# Mutating a minibinder against a Pseudomonas DUF1311 protein

The target was a DUF1311 domain-containing protein from Pseudomonas.

Target sequence: MKSVIAGSMLALSSQAMAGSECGQFISDVDIIECVTQESERADARLDDTFQSLLDELESQGQNNPHALEARELLIRAQNQWAAFRKTDCDAQFALDQGGSVRLPAYQFCMIDHAQQREQQLEGFID

Starting binder sequence: RDARREQQELFREAYQAFRAAARELRRELSSPEDREEQRAALRQLLQPFMARMFRLRERFERLEER

Here is the predicted structure of the unmutated complex.
């Protein structure tokens, strides 16, 4: 038995609570929680875009085997991109010795990459 | 869709400005004696960026509801 239903309810509650509190937080814990929520939202949006693109290429592949080849290559590219993003942000994180800003800076780097990748994938078949 | 790209561009501009300011602040307060002052200054720099990011998210969510 899976617990995904509770996760959906939590996501809705988190959006309402975070939307009102994140702009006024003072503590480092509140900052980290808000930035983590933003990172999860950016990743979810990217995943939605990626899955929609894969579905479109699968549909085209019924009459065009090149679309199926593109689909397979995109899956590999996305895995490589995820590894690249992590390493790139790790490098930026390594320079941040300030402690309290270190983790939010890493999360912003991850968000920035996710938004860029989303735009790249949206333009793939346009 | 165009509104989503505009919001993402505004976020990216704000993020890049934060990075540039943080880089300069770290250079100005680079000695071990400055560590506590650097941390406090970086936190102060982070707060307006966070507020802007959440205002942009809020605007983006309203556009997605259409």
């Amino acid at each position: 038995m899976k617990s995904v239903i509770a996760g959906s309810m939590l996501a809705l509650s988190s959006q309402a609570m975070a939307g009102s509190e994140c702009g006024q937080f003072i503590s480092d814990v509140d900052i980290i929680e808000c930035v983590t929520q933003e990172s999860e939202r950016a990743d979810a949006r990217l995943d939605d875009t990626f899955q929609s693109l894969l579905d479109e290429l699968e549909s085209q592949g019924q009459n065009n085997p090149h679309a199926l080849e593109a689909r397979e290559l995109l899956i590999r590219a996305q895995n490589q991109w995820a590894a690249f993003r992590k390493t790139d942000c790790d490098a930026q994180f390594a320079l941040d010795q300030g402690g309290s800003v270190r983790l939010p800076a890493y999360q912003f780097c991850m968000i920035d990459h996710a938004q860029q990748r989303e735009q790249q994938l949206e333009g793939f078949i346009d | 869709r165009d509104a989503r790209r505009e919001q993402q561009e505004l976020f990216r501009e704000a993020y890049q400005a934060f990075r540039a300011a943080a880089r300069e602040l770290r250079r100005e307060l680079s000695s071990p004696e400055d560590r506590e002052e650097q941390r406090a200054a970086l936190r102060q720099l982070l707060q307006p960026f966070m507020a802007r990011m959440f205002r942009l998210r809020e605007r983006f969510e309203r556009l997605e509801e259409r």

All structures and binding outcomes here were predicted by computation, and none came from an assay.

## Phenylalanine in place of Arg4, glutamate in place of Arg43

Arg4 lay in the binder's first helix and Arg43 in its second. Their contacts were unknown because the starting design could not be placed reliably on the target. The variant was predicted to leave the binder less able to bind. It also lacked a reliable pose, so contacts could not explain the loss.

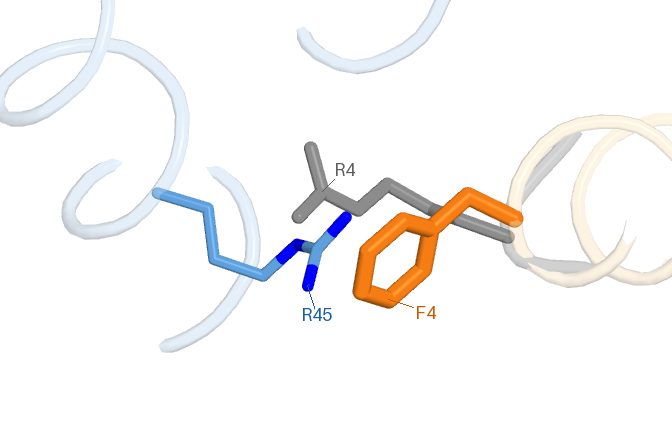
Phenylalanine (orange) in place of Arg4 (gray), with target Arg45 (blue) and the old binder laid onto the new pose. These views use one predicted model apiece and draw its polar contacts as dashes; only those that persist from model to model count as bonds in the text.

## Lysine in place of Leu46, methionine in place of Phe60

These hydrophobic residues of the binder's second helix had no established contacts. The computed verdict was an impaired binder. Its placement remained uncertain, and neither mutation could be singled out.

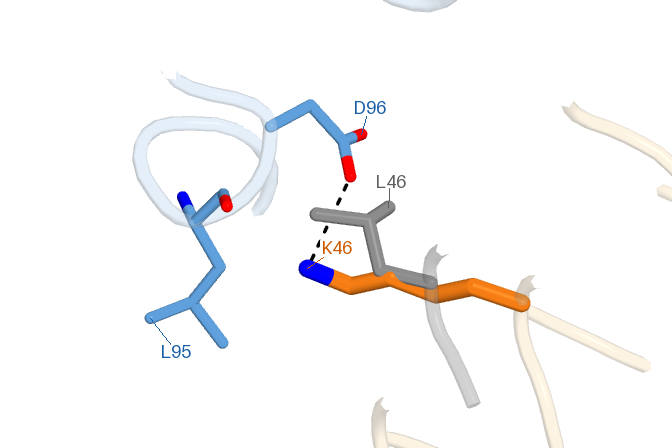
Lysine in place of Leu46, with target Leu95 and Asp96 and the old binder overlaid on the new pose.

## Glutamate in place of Arg4

This mutation reversed the charge of binder Arg4, whose partners were still unknown. The target was expected to find the variant a looser partner. No trustworthy pose emerged to suggest why, and the starting design remained the incumbent.

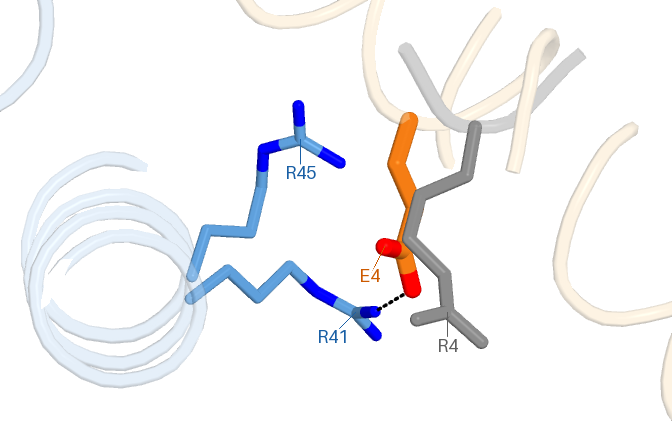
Glutamate in place of Arg4, with target Arg41 and Arg45 and the old binder overlaid on the new pose.

## Aspartate in place of Arg39

Arg39, in the binder's second helix, likewise had no assignable contacts. Carrying aspartate, the binder formed a stronger predicted interaction than the incumbent and replaced it.

The complex now had a credible pose, with binder Asp39 hydrogen-bonded to the backbone and side chain of Ser100 in a target loop. A short carboxylate can accept hydrogen bonds from both, which probably helped anchor the helix.

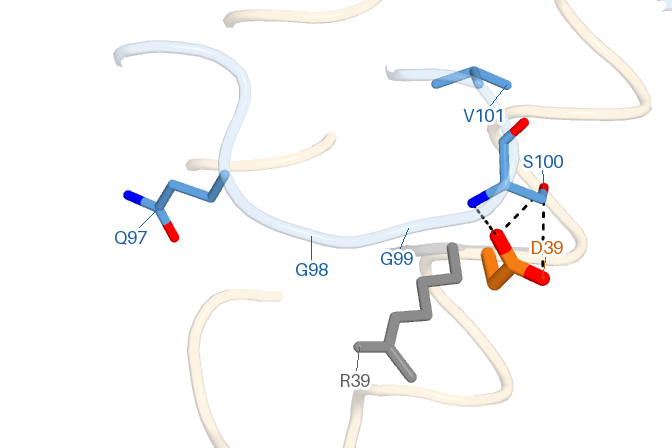
Aspartate in place of Arg39, with target Gln97, Gly98, Gly99, Ser100 and Val101.

## Histidine in place of Arg12

Arg12, in the binder's first helix, formed a salt bridge with target Asp112 and a hydrogen bond with target Gln116. Under the histidine variant, interaction was predicted to be favoured, and the mutation was carried forward.

Binder His12 rested against target Asp112 and hydrogen-bonded to it. A compact polar ring may have fitted better than a long, flexible arginine, though the contacts alone did not explain the gain.

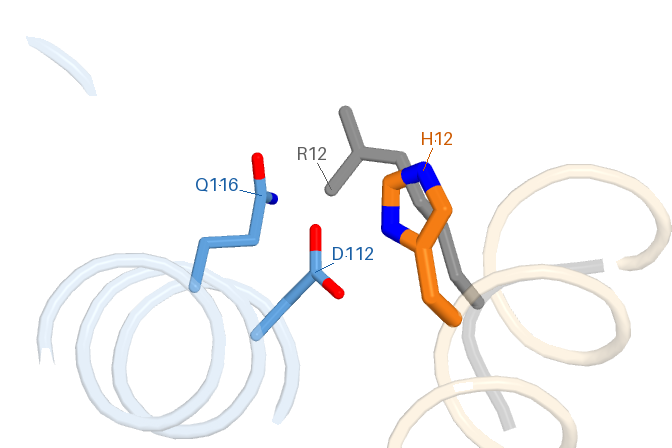
Histidine in place of Arg12, with target Asp112 and Gln116.

## Lysine in place of Arg35, glutamine in place of Leu42

In the binder's second helix, Arg35 had no lasting target contact, while Leu42 lay against target Val101. The predicted change in binding was a large increase, and both mutations entered the incumbent.

Binder Lys35 stayed unengaged, and Gln42 only grazed target Val101. Elsewhere, binder Phe18, Arg26 and Phe54 gained contacts with target Ala105, Leu95 and Phe108, respectively. Binder Arg4 left the like-charged target Arg45, while binder Leu46 and Phe49 lost some packing. The benefit may have come from this resettling of the interface, but neither mutation was tested alone.

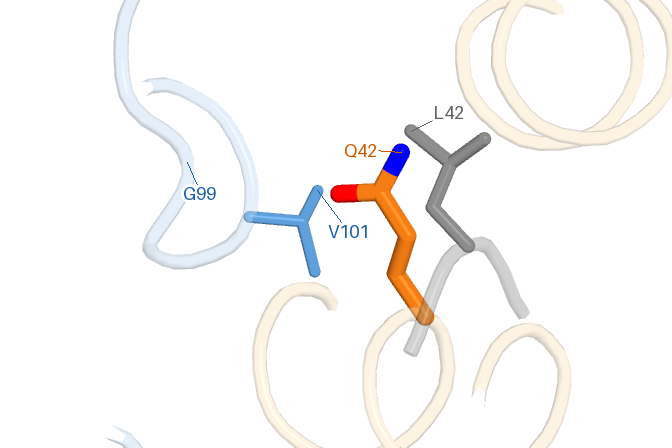
Glutamine in place of Leu42, with target Gly99 and Val101.

## Histidine in place of Phe54

Phe54, in the binder's second helix, nestled among target Cys22, Cys34, Val35, Glu38 and Phe108. The variant was predicted to leave the binder far less able to bind.

The pose shifted, and binder His54 touched only target Ser20 and Cys22. The smaller, more polar ring was probably a poor match for this largely hydrophobic patch.

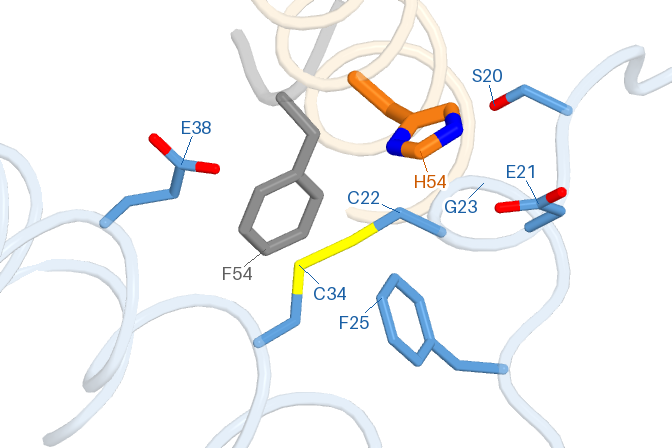
Histidine in place of Phe54, with target residues including Ser20, Cys22, Cys34 and Glu38.

## Alanine in place of Lys35

Binder Lys35 made no persistent contact with the target. The computed verdict on alanine was a roughly equivalent binder, so lysine stayed.

Alanine found no partner either, and binder Arg26 and Glu61 lost some packing at no evident cost. The lysine side chain itself therefore seemed unnecessary for the earlier gain.

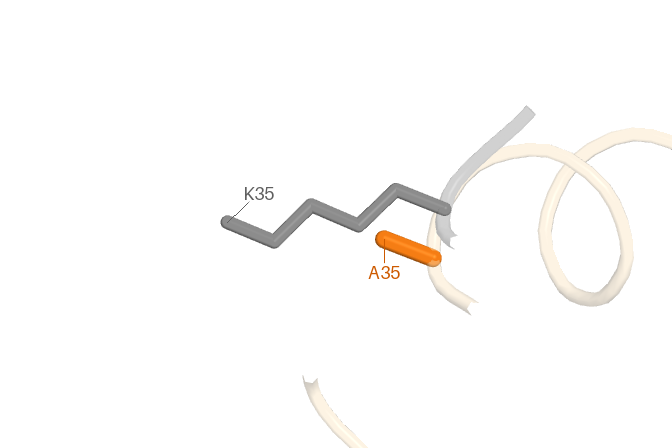
Alanine in place of Lys35, with no target residue near enough to draw.

## Arginine in place of Met53

Met53, in the binder's second helix, leaned against target Phe108. With arginine there, the target was expected to find the binder a much looser partner.

Binder Arg53 held no stable contact, the pose moved, and binder Phe18 and Arg26 lost their packing with target Ala105 and Leu95. Methionine's flexible, nonpolar chain probably suited the aromatic surface better than a charged group that is costly to bury.

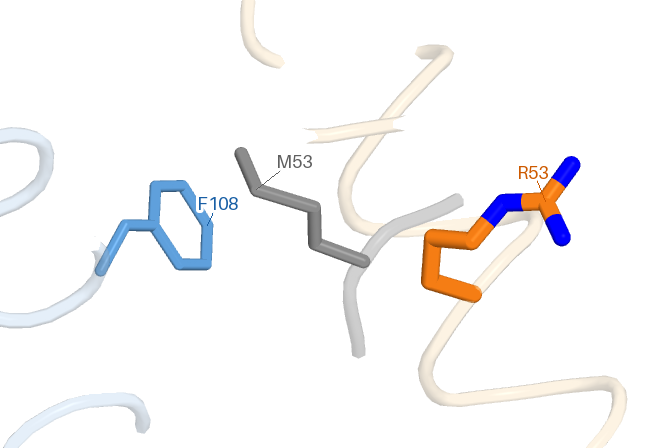
Arginine in place of Met53, with target Phe108.

## Glutamate in place of Met53, lysine in place of Arg57

Binder Met53 touched target Phe108. One turn along, Arg57 formed a salt bridge with target Glu38, touched target Ala42 and hydrogen-bonded to target Gln115. Carrying both mutations, the binder formed a far weaker modelled interaction than the incumbent.

In a shifted pose, binder Glu53 had no steady partner, while Lys57 kept the salt bridge but lost the packing and hydrogen bond. Charge at position 53 was again a plausible cause, though the two effects could not be separated.

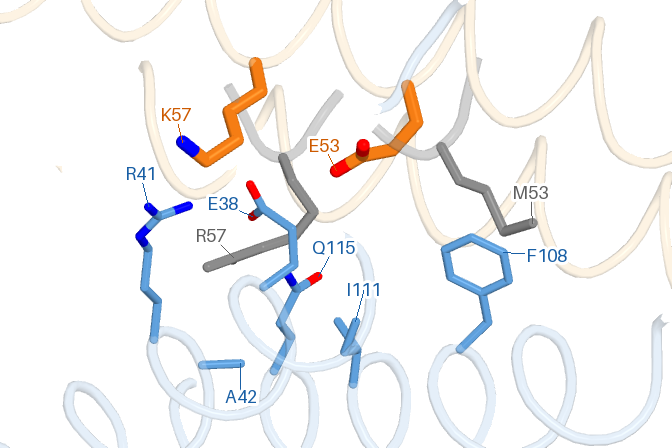
Lysine in place of Arg57 and glutamate in place of Met53, with target residues including Glu38, Phe108 and Gln115.

## Isoleucine in place of Phe11

Phe11, in the binder's first helix, lay across target Ile111, Asp112 and Gln115. Under the isoleucine variant, interaction was predicted to be strongly disfavoured.

Binder Ile11 merely brushed target Gln115, the pose changed, and binder Phe54 lost target Phe108. Hydrophobicity alone seemed insufficient without the reach and flat face of the ring.

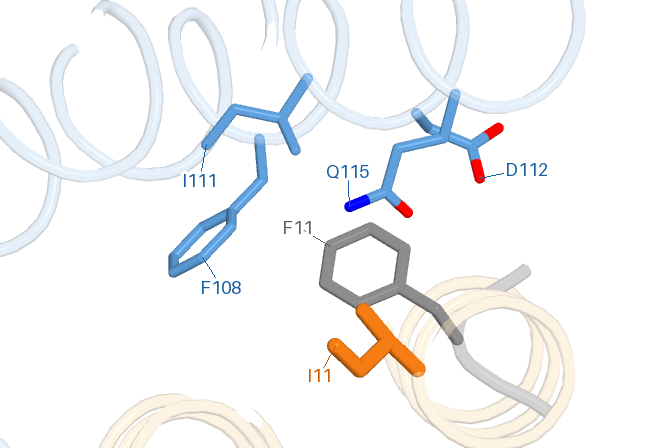
Isoleucine in place of Phe11, with target Phe108, Ile111, Asp112 and Gln115.

## Tyrosine in place of Phe60

Phe60, late in the binder's second helix, rested on target Arg45. The predicted change in binding was essentially none, and phenylalanine was retained.

Binder Tyr60 kept that contact and added a hydrogen bond to target Glu118. The new bond may only have repaid the cost of displacing water from both groups.

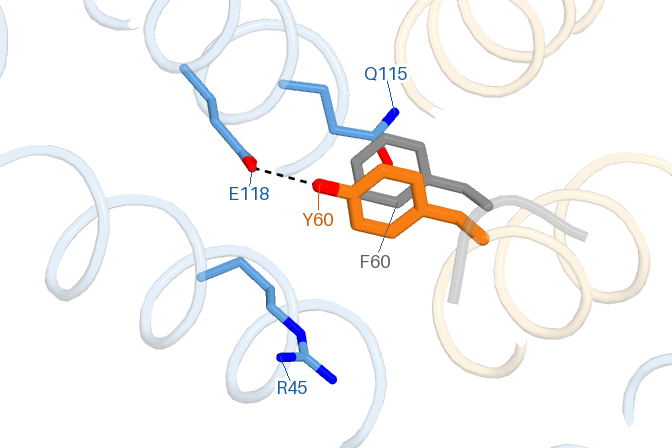
Tyrosine in place of Phe60, with target Arg45, Gln115 and Glu118.

## Glutamate in place of Phe54, alanine in place of Glu61

Binder Phe54 occupied the patch around target Cys34 and Val35, while binder Glu61 formed salt bridges with target Arg41 and Arg45. The variant was predicted to leave the binder much less able to bind.

Binder Glu54 reached only target Glu21 and Cys22, and binder Ala61 had no lasting contact. Losing hydrophobic packing and losing the salt bridges could both have contributed.

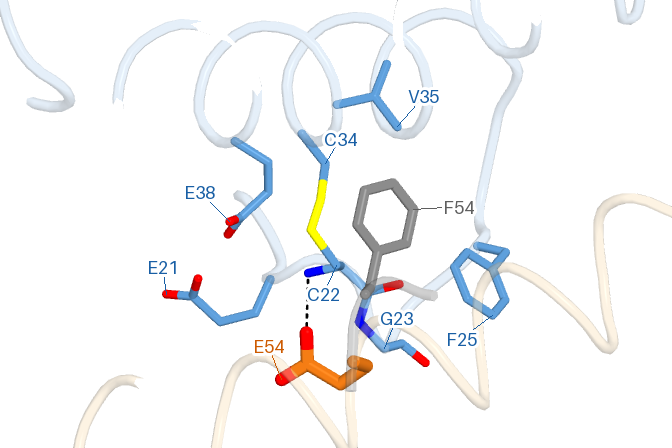
Glutamate in place of Phe54, with target residues including Glu21, Cys22, Cys34 and Val35.

## Glutamine in place of Phe18

Phe18, in the binder's first helix, covered target Ala105. The computed verdict on glutamine was a severely impaired binder.

The variant could no longer be placed with confidence, so no new contacts could be read. The ring may have shielded the small nonpolar alanine from water, supported the binder's own fold, or both.

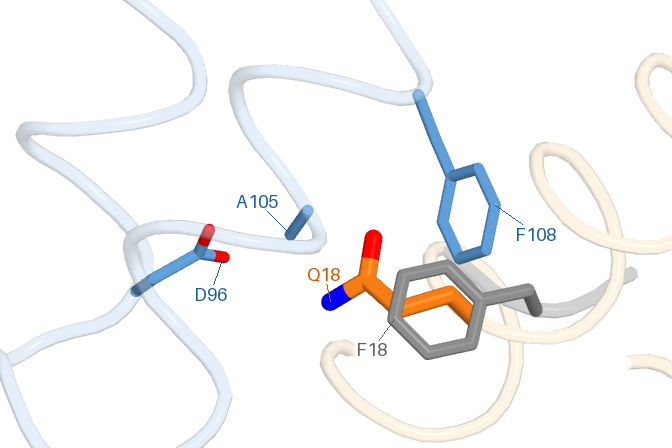
Glutamine in place of Phe18, with target Asp96, Ala105 and Phe108.

## Lysine in place of Arg19

Arg19, in the binder's first helix, touched and hydrogen-bonded to target Gln92. The target was expected to find the lysine variant an essentially unchanged partner, and arginine stayed.

Binder Lys19 preserved the hydrogen bond and lay against target Phe93. Either long, positively charged donor appeared adequate.

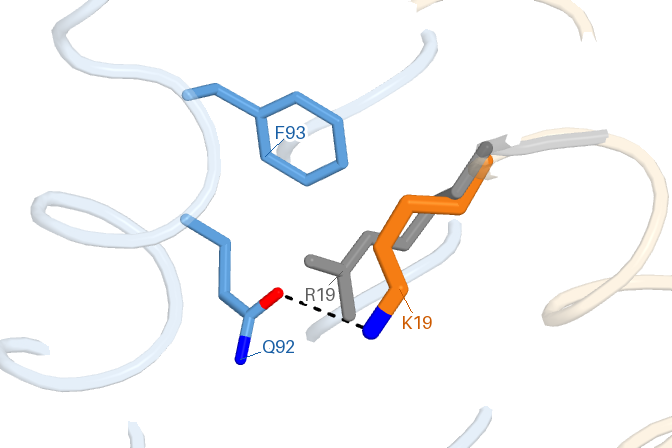
Lysine in place of Arg19, with target Gln92 and Phe93.

## Glutamine in place of Arg5, arginine in place of Met53

Arg5, early in the binder's first helix, only skimmed target Gln119, while binder Met53 contacted target Phe108. Carrying this pair, the binder formed a much weaker predicted interaction than the incumbent.

Binder Gln5 remained marginal, and Arg53 formed a salt bridge with target Glu38 in an altered pose. Binder Phe54 lost target Val35 and Glu38. Since Arg53 alone had caused a large loss, it was the likelier cause here, despite its new salt bridge.

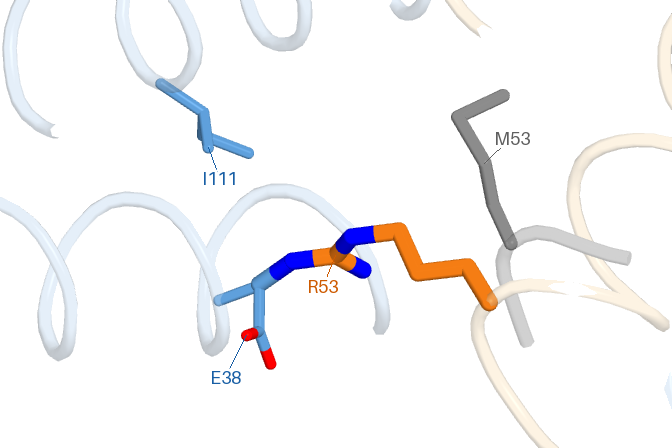
Arginine in place of Met53, with target Glu38 and Ile111 and the old binder overlaid on the new pose.

## Glutamine in place of Arg57, tyrosine in place of Phe60

Binder Arg57 engaged target Glu38, Ala42 and Gln115, and binder Phe60 touched target Arg45. Under this variant, interaction was predicted to be disfavoured.

Binder Gln57 hydrogen-bonded to the target's Gln115 and Glu38 backbone, while binder Tyr60 bonded to target Glu118 and Gln119. The salt bridge to target Glu38 was gone, as was that between binder Glu61 and target Arg41. Tyrosine alone had been about neutral, so losing the arginine was the probable cause.

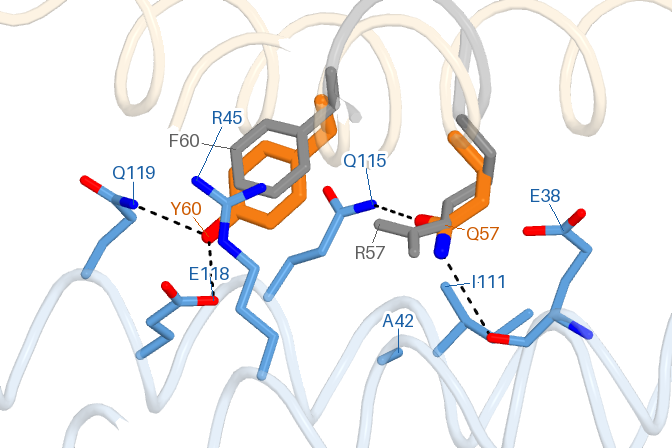
Glutamine in place of Arg57 and tyrosine in place of Phe60, with target residues including Glu38, Arg45, Gln115 and Glu118.

## Arginine in place of Met53, glutamine in place of Arg57

Binder Met53 met target Phe108, and binder Arg57 paired with target Glu38. The predicted change in binding was a large decrease.

The pose shifted, and binder Arg53 took over the salt bridge while Gln57 scarcely reached target Glu38 and Arg41. Moving the charge one turn back apparently could not make up for the lost packing.

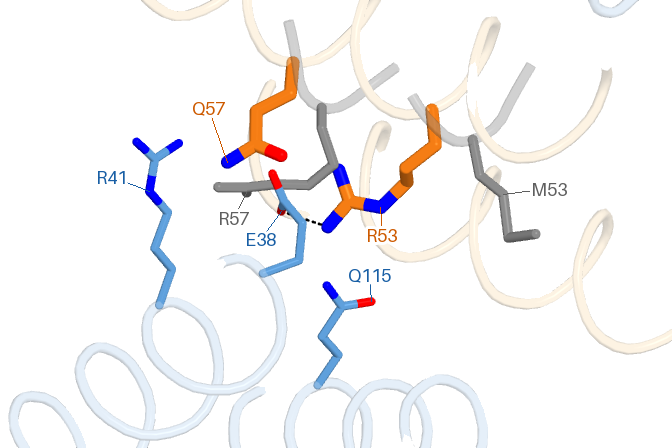
Glutamine in place of Arg57 and arginine in place of Met53, with target Glu38, Arg41 and Gln115.

## The best design and what the target favoured

The final incumbent carried histidine in place of Arg12, lysine in place of Arg35, aspartate in place of Arg39 and glutamine in place of Leu42. It had a confident pose and was predicted to bind far better than the starting design.

Final binder sequence: RDARREQQELFHEAYQAFRAAARELRRELSSPEDKEEQDAAQRQLLQPFMARMFRLRERFERLEER

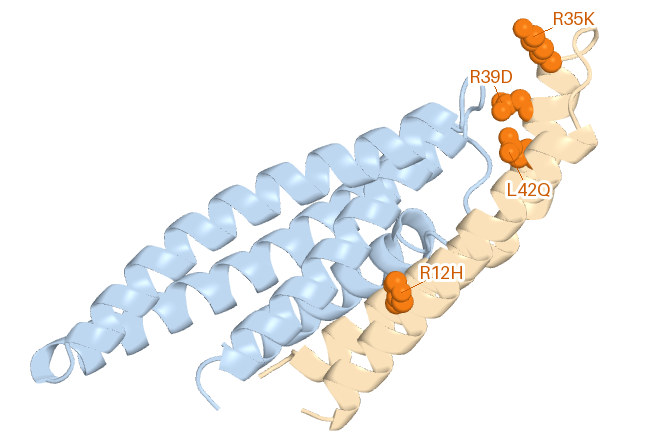
The final complex, with the target pale blue, the binder pale orange and the side chains that differ from the start as orange spheres.

The predictions favoured a nonpolar core of binder residues: Phe11 against target Ile111, Phe18 over target Ala105, Met53 on target Phe108, and Phe54 in the patch around target Cys34 and Val35.

Around that core, they favoured aspartate at binder position 39 for target Ser100, histidine at 12 for target Asp112, and probably arginine at 57 for target Glu38. Binder Gln42, and Glu61 facing target Arg41 and Arg45, were supported only by paired mutations. Binder position 19 accepted arginine or lysine, 35 lysine or alanine, and 60 phenylalanine or tyrosine.

The predictions argued against charge at binder position 53 and against smaller or more polar side chains at 11, 18 and 54. An added hydrogen bond or salt bridge did not guarantee better predicted binding, and none rescued a variant that had given up a core residue.